# An antibody Fv against the carbon storage regulator

The starting design is an antibody Fv modelled against the bacterial carbon storage regulator. Its heavy chain (HC) lies across the target's β-strands, while its light chain (LC) meets the N-terminus, a helix and a nearby loop. Every structure and binding outcome here is computed rather than measured.

Target: MGFLTVTRREGETIRLTIDPGVDTEKLLALLLRDGITIHMHRGQRDGHIRVGIEAPKQIQISRAELVED

Starting design: VH: EVQLVQSGAEVKKPGSSVKVSCKASGGTLSGSIISWVRQAPGQGLEWMGGIDVHFGVTNYAQKFQGRVTITADESTSTAYMELSSLRSEDTAVYYCARQNNKIDEPYTISWGQGTLVTVSS VL: NFMLTQPHSVSESPGKTVTISCTRSSGSIDSDYVYWYQQRPGSAPTTVIYRDTNRQSGVPDRFSGSIDSSSNSASLTISGLKTEDEADYYCQSHEVSVLNVVFGGGTKLTVL

Predicted starting complex, target first:
Amino acid sequence: MGFLTVTRREGETIRLTIDPGVDTEKLLALLLRDGITIHMHRGQRDGHIRVGIEAPKQIQISRAELVED
Amino acid sequence: EVQLVQSGAEVKKPGSSVKVSCKASGGTLSGSIISWVRQAPGQGLEWMGGIDVHFGVTNYAQKFQGRVTITADESTSTAYMELSSLRSEDTAVYYCARQNNKIDEPYTISWGQGTLVTVSS
Amino acid sequence: NFMLTQPHSVSESPGKTVTISCTRSSGSIDSDYVYWYQQRPGSAPTTVIYRDTNRQSGVPDRFSGSIDSSSNSASLTISGLKTEDEADYYCQSHEVSVLNVVFGGGTKLTVL
Repeated sequence: MGFLTVTRREGETIRLTIDPGVDTEKLLALLLRDGITIHMHRGQRDGHIRVGIEAPKQIQISRAELVED
Repeated sequence: EVQLVQSGAEVKKPGSSVKVSCKASGGTLSGSIISWVRQAPGQGLEWMGGIDVHFGVTNYAQKFQGRVTITADESTSTAYMELSSLRSEDTAVYYCARQNNKIDEPYTISWGQGTLVTVSS
Repeated sequence: NFMLTQPHSVSESPGKTVTISCTRSSGSIDSDYVYWYQQRPGSAPTTVIYRDTNRQSGVPDRFSGSIDSSSNSASLTISGLKTEDEADYYCQSHEVSVLNVVFGGGTKLTVL
């Protein structure tokens, strides 16, 4: 399992994708065992959200860069 | 780059407690996992526990459950490990390690310089 | 709930290549990231490899990490071996949660 943290504003997104060439049976087994857990807490700055994502390491987690204000 | 500076060596008597500090400089503890790892003389690395500073979540190795407390103070960029009911076998060098889990930053794992705790009568 | 098994010691001559194994006792080595640390005598550990195969900044490219699913193991390979590479090497992974860390027993590398 991997764990990544990010801080987002309202309207901003987080993208989850699957690595090319992943062993699909192993990934499915991990998803059935553990799933994906998303933690969210209010950030210290107004309009900010602290996000933590626990997911199988074969799932890439990235920011979709959209300018939101 | 974040550097970790630990508190100085300590000599303790059996049955007492020790609290080791780990201060980050050149950055914050935000988005970090801080692990505490000890090494008895001539032995390997032994994980004691850790804290996810972002959410305040802790976990401890079963061996230390009930004797160890790990905390962090974001305002001072300092993490702490307190070990109680000390015994002679707790004599070791205690390390902190910081893992940066932010997706926008390179993963890095930094180690403190170590803190020798000697437990003797 | 799993263990990481490393050889107690390995030795090799300068200029040669050495491989240090790290075998996971239960569950898949592919489930969780593997890390490698170097510890020279009298010093704190330093990070060599993070997340299976990535070198930490400042680590020479003669160090490499790999994962072998068929043997359920990770490996640290050091090519062009130098006398300064003489150190203890630890692999590390975690159970399910990154807050549940498992270290290998360590491997003493001697450069003869």

Numbering is sequential along each chain. Binder residues carry HC or LC, and residues without a prefix belong to the target. CDR-H2 rests on the strand surface around Phe3, Thr5 and Arg50, and CDR-H3 pairs its backbone with that of Thr5. CDR-L1 sits against Met1, Gly2 and Lys57. Each mutant is made from the working design, the best one so far, and compared with it.

## The strands and the basic residues around them

What does HC p.His54Gln do in CDR-H2? Predicted binding is reduced. The histidine lies against Thr5 and Arg50, and its backbone hydrogen-bonds to Arg50. The mutant has no reliable pose, but a flexible amide plausibly covers this surface less well than a flat ring.

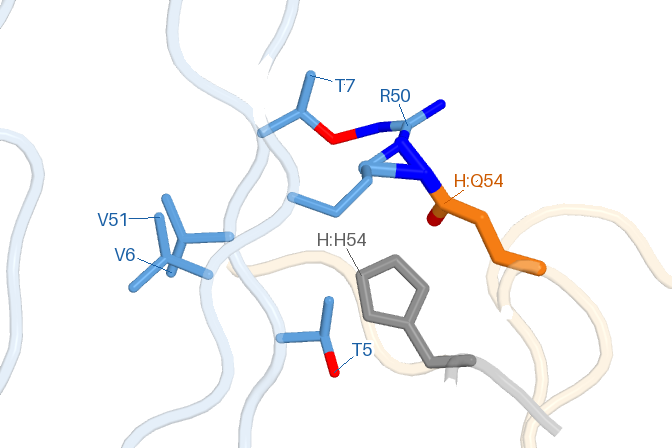
HC p.His54Gln, with the old side chain gray, the new one orange, and target residues including Thr5 and Arg50 blue. The close-ups each come from a single predicted structure, whose polar contacts are dashed; the text follows the consensus of the predictions, so the two can differ.

How does HC p.Asp104Trp fare in CDR-H3? The calculation disfavors it. The aspartate rests against Arg63 and forms a salt bridge with it. Where tryptophan would sit is uncertain, but it has no charge to offer the arginine, which probably accounts for the loss.

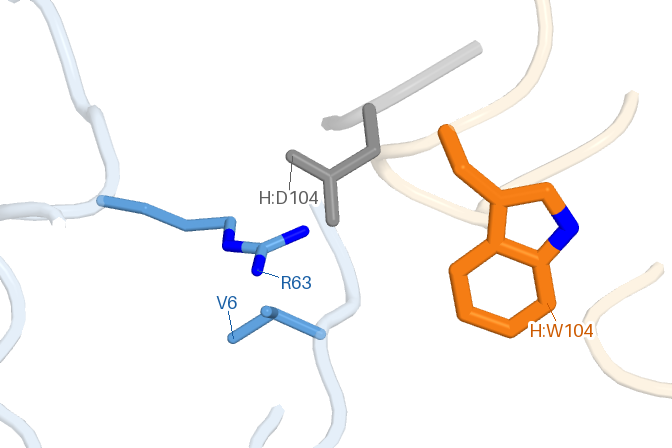
HC p.Asp104Trp laid onto the earlier pose, with Val6 and Arg63.

What follows from LC p.Asp30Tyr in CDR-L1? Predicted affinity decreases. The aspartate pairs with Lys26 on the helix, while its backbone hydrogen-bonds to Lys57. The mutant cannot be placed with confidence, so the missing charge pair is a likely explanation only.

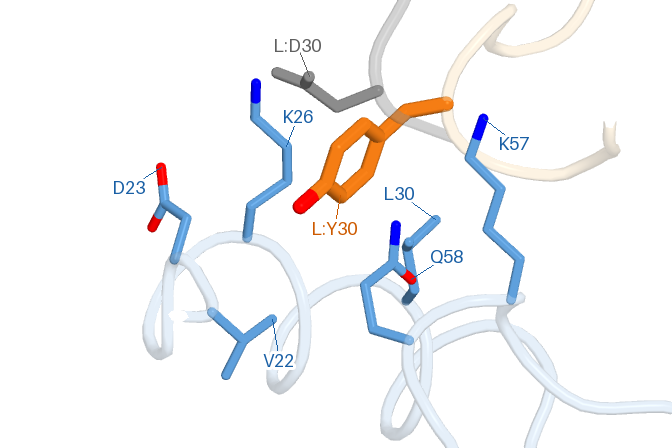
LC p.Asp30Tyr with nearby Lys26, Leu30 and Lys57.

What happens with HC p.His54Phe in CDR-H2? Predicted binding is improved, and this mutant becomes the working design. Phenylalanine keeps the histidine's contacts with Thr5 and Arg50, including the backbone hydrogen bond. Since the partners are the same, a less polar ring may simply suit the threonine methyl and the arginine's hydrocarbon stem better, which also fits the glutamine result. Elsewhere, HC Asn101 settles against Phe3 and LC Asp30 against Lys26, although LC Arg24 approaches the like-charged Arg33.

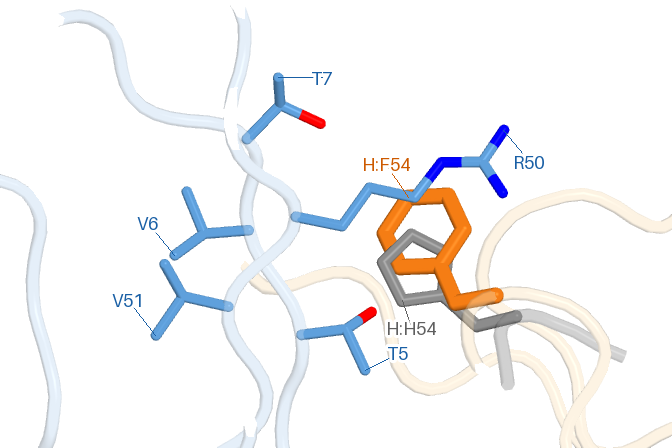
HC p.His54Phe beside Thr5, Thr7 and Arg50.

## The target's N-terminus and the loops flanking it

What is the effect of LC p.Tyr33Gln in CDR-L1? The predicted effect is strongly negative. The tyrosine lies against Gly2 and Lys57, and the mutant yields no dependable model. Glycine leaves its backbone exposed and lysine has a long nonpolar stem, so a broad ring probably fits both better than glutamine can.

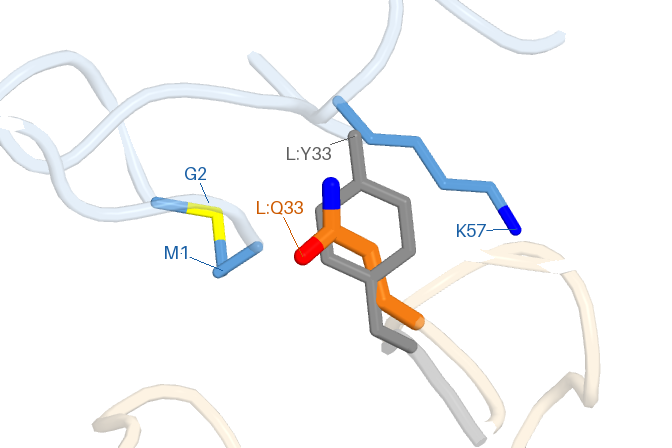
LC p.Tyr33Gln with Met1, Gly2 and Lys57.

How does HC p.Lys102His/LC p.Tyr33Asp, spanning CDR-H3 and CDR-L1, compare? It is computed to be highly unfavorable. Histidine packs against Thr5 and Val6, where lysine only grazed Thr5, and aspartate trades the tyrosine's packing for a salt bridge with Lys57. However, HC Asn101 loses its packing with Phe3, HC Ile103 its packing with Ile61, and LC Asp30 its hydrogen bond to Lys57. New local contacts can thus accompany a poorer interface overall, though this pair cannot show which swap is responsible.

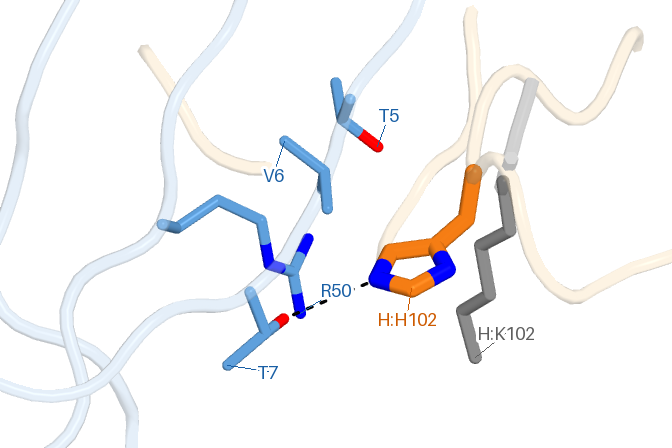
HC p.Lys102His near Thr5, Val6 and Thr7.

What about HC p.Asn101Arg/LC p.Asp30Arg, in the same two loops? Predicted affinity decreases sharply, and no trustworthy pose emerges. The asparagine touches Phe3 and hydrogen-bonds through its backbone to Thr5, a close fit that arginine might crowd. The light-chain swap puts a positive charge where aspartate paired with Lys26. Either change could be costly.

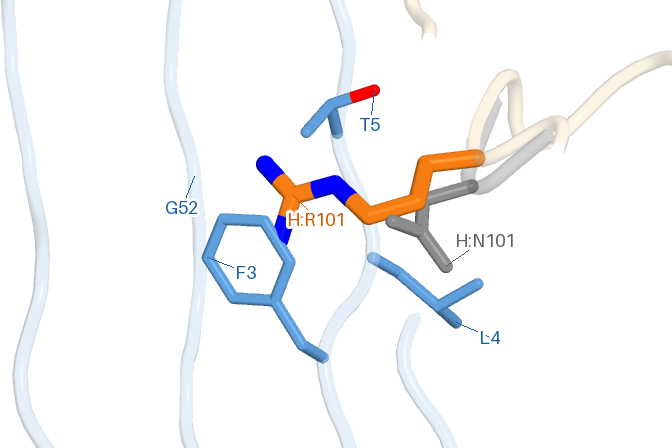
HC p.Asn101Arg superimposed on the earlier pose, with Phe3, Leu4 and Thr5.

What does LC p.Val96Ala do in CDR-L3? Predicted binding is essentially unchanged, and the working design keeps its valine. Valine packs against Asp34, whereas alanine only brushes Met1, Arg33, Asp34 and Glu54. A nonpolar contact with this largely charged patch appears to be worth little.

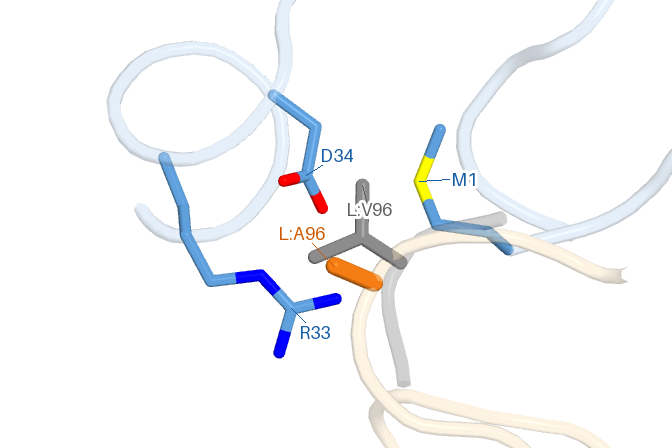
LC p.Val96Ala with Met1, Arg33 and Asp34.

How does HC p.Ser30Thr/LC p.Tyr33Pro fare, in the first CDR of each chain? The calculation strongly disfavors it. The serine makes only glancing contact with Arg50, and neither new residue can be located reliably. Proline removes the aromatic ring from Gly2 and Lys57 and constrains the loop backbone, making it the likelier cause, though the swaps are not separated.

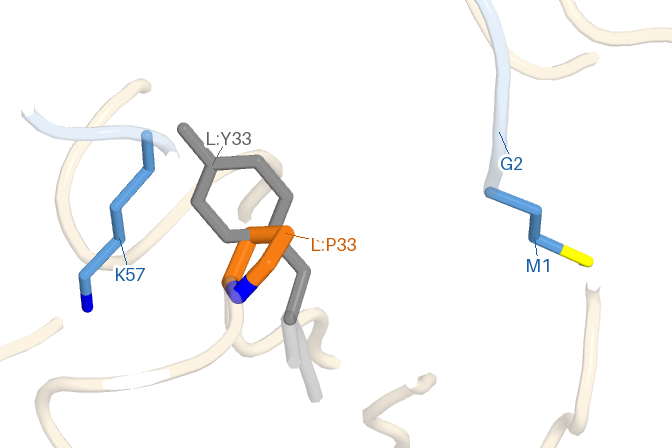
LC p.Tyr33Pro beside Met1, Gly2 and Lys57.

What comes of HC p.Asn101Ser/HC p.Asp104Trp, both in CDR-H3? Predicted binding is greatly reduced, and the complex is left without a clear pose. Tryptophan again removes the charge that pairs with Arg63. Serine could in principle keep the backbone bonds to Thr5, but offers Phe3 less surface than asparagine. It may add to the loss, although it is not tested alone.

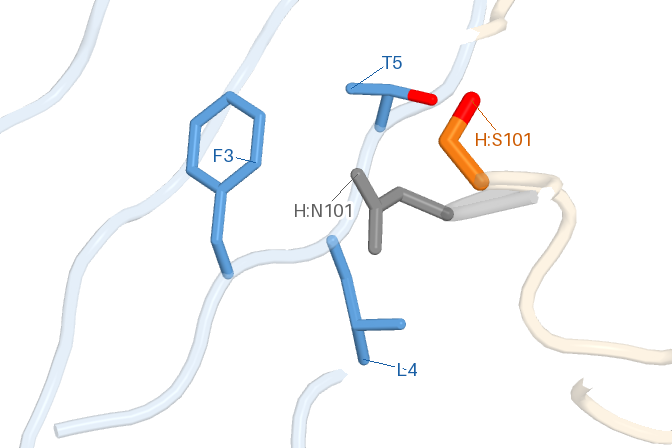
HC p.Asn101Ser laid onto the earlier pose, with Phe3, Leu4 and Thr5.

What is the result of LC p.His94Leu in CDR-L3? The predicted effect is large and negative. The histidine has only marginal contact with Met1, and the mutant's placement is uncertain. These contacts do not explain so large a change.

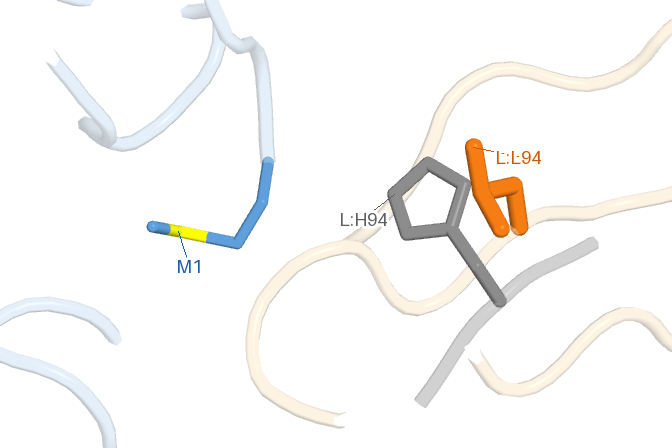
LC p.His94Leu with Met1.

How does LC p.Arg51Trp behave in CDR-L2? Predicted affinity decreases steeply. The arginine hydrogen-bonds to the backbone of Phe3. With no reliable model of the mutant, one can only infer that a rigid, bulky indole fails to reproduce that bond or crowds its neighbors.

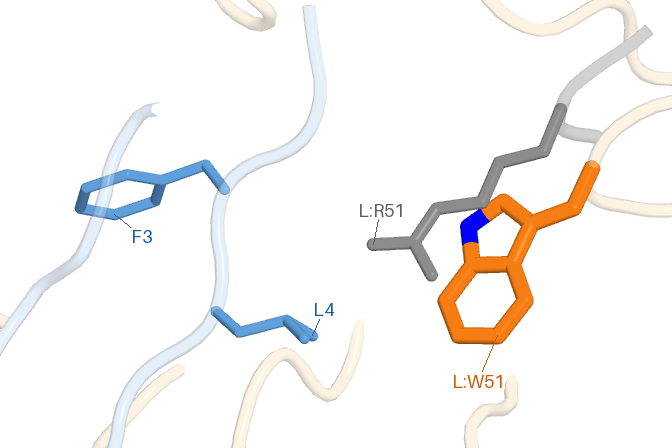
LC p.Arg51Trp near Phe3 and Leu4.

What does LC p.Tyr33Asp do by itself? It is computed to be very unfavorable. This time there is no credible pose to show a salt bridge with Lys57. The swap is enough for a large loss without HC p.Lys102His, whose own effect remains unknown. Together with the glutamine and proline mutants, it suggests that ring packing against Gly2 and Lys57 matters more here than a complementary charge.

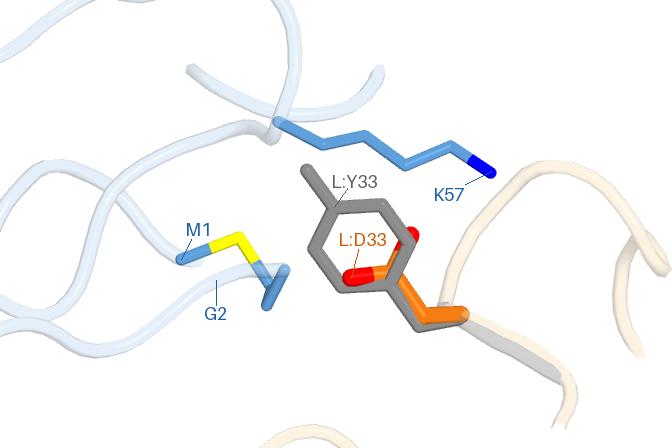
LC p.Tyr33Asp overlaid on the earlier pose, with Met1, Gly2 and Lys57.

## The strand face beneath CDR-H2

What happens with HC p.Asp52Met? Predicted affinity increases greatly, and the swap joins the working design. Aspartate packs only against Phe3, while methionine also reaches His39 and Glu54. A flexible, nonpolar chain probably suits the phenyl ring better, and it removes a negative charge from the vicinity of Glu54.

Other contacts shift too. HC Gly31 gains a hydrogen bond to Thr5, and HC Asn101 one to the Phe3 backbone. Against that, Lys26 loses its packing with LC Asp30 and its hydrogen bond with LC Ser69, Arg63 loses its packing with HC Ile103, and LC Asp32 nears the like-charged Asp34.

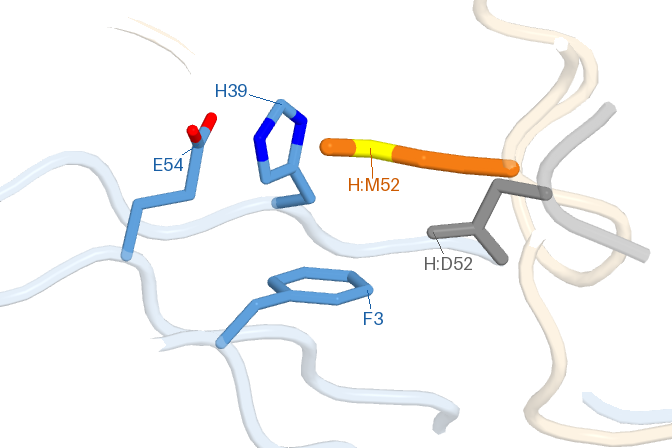
HC p.Asp52Met with Phe3, His39 and Glu54.

How does HC p.Phe54Trp/LC p.Val96Gly, in CDR-H2 and CDR-L3, compare? It is favored by the calculation, and both swaps are carried forward. Tryptophan still covers Thr5 and Arg50 and extends to Val6 and Thr7, although the backbone hydrogen bond to Arg50 disappears. Glycine gives up the valine's packing with Asp34. Meanwhile, HC Lys102 gains a backbone hydrogen bond to Thr5, and LC His94 loses a hydrogen bond to Met1. The neutral result for alanine at LC position 96 points toward the larger ring as the source of the gain, but neither swap is isolated.

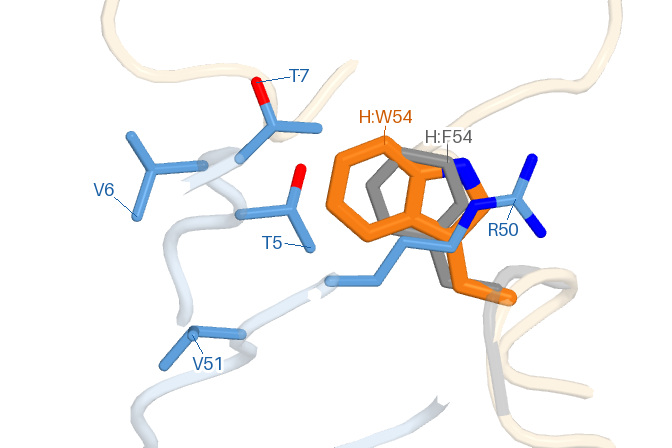
HC p.Phe54Trp with Thr5, Val6, Thr7 and Arg50.

What follows from HC p.Phe55Ile/LC p.Tyr33Lys, in CDR-H2 and CDR-L1? Predicted binding is much reduced, and the mutant's pose is unresolved. The phenylalanine touches Phe3, His39 through His41, and Arg50 through Gly52, a broad patch that isoleucine may not fill. Lysine replaces the ring lying against Met1, Gly2 and Lys57, and could repel Lys57. The share of each swap is unknown.

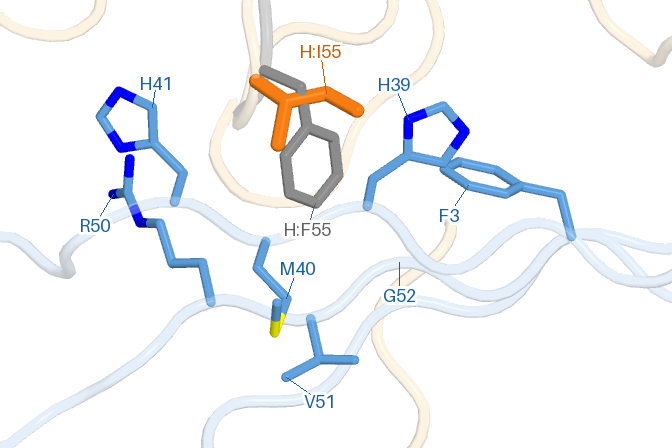
HC p.Phe55Ile laid onto the earlier pose, with Phe3, His39, His41 and Arg50.

## The whole interface

The best design overall carries HC p.Asp52Met/HC p.His54Trp/LC p.Val96Gly relative to the start. Its predicted binding is greatly improved, and its interface is modelled with confidence.

Final design: VH: EVQLVQSGAEVKKPGSSVKVSCKASGGTLSGSIISWVRQAPGQGLEWMGGIMVWFGVTNYAQKFQGRVTITADESTSTAYMELSSLRSEDTAVYYCARQNNKIDEPYTISWGQGTLVTVSS VL: NFMLTQPHSVSESPGKTVTISCTRSSGSIDSDYVYWYQQRPGSAPTTVIYRDTNRQSGVPDRFSGSIDSSSNSASLTISGLKTEDEADYYCQSHEGSVLNVVFGGGTKLTVL

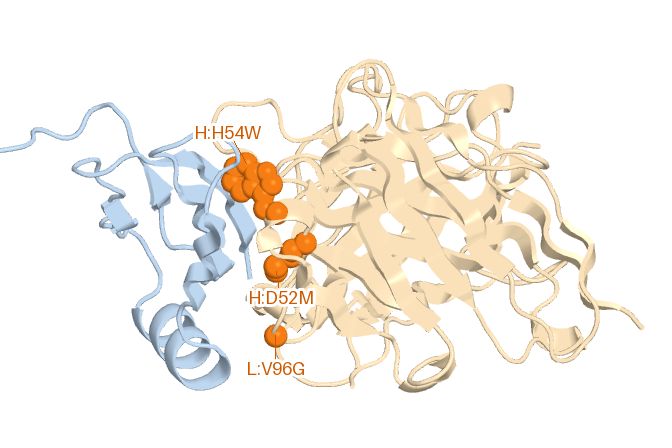
The final complex, with the target pale blue, the binder pale orange and the side chains that differ from the start as orange spheres.

On the target's strand face, the predictions favor nonpolar and aromatic side chains: methionine at HC 52 against Phe3, and a large ring at HC 54 over Thr5 and Arg50. HC Phe55 packs broadly beside them, though it is changed only in a pair. HC Asn101 and HC Ile103 pair their backbones with Thr5. Near the N-terminus, the calculations favor keeping LC Tyr33, LC Arg51 and, for unclear reasons, LC His94, while LC 96 tolerates a small residue.

Around this core, the modelled interface matches basic target residues with acids: HC Asp104 with Arg63, LC Asp30 with Lys26, and the untested HC Glu74 and LC Asp52 with Arg50 and Lys57, respectively. The predictions argue against trading the tested salt bridges for aromatic bulk, and against replacing interface rings with polar chains, even one that offers a new salt bridge.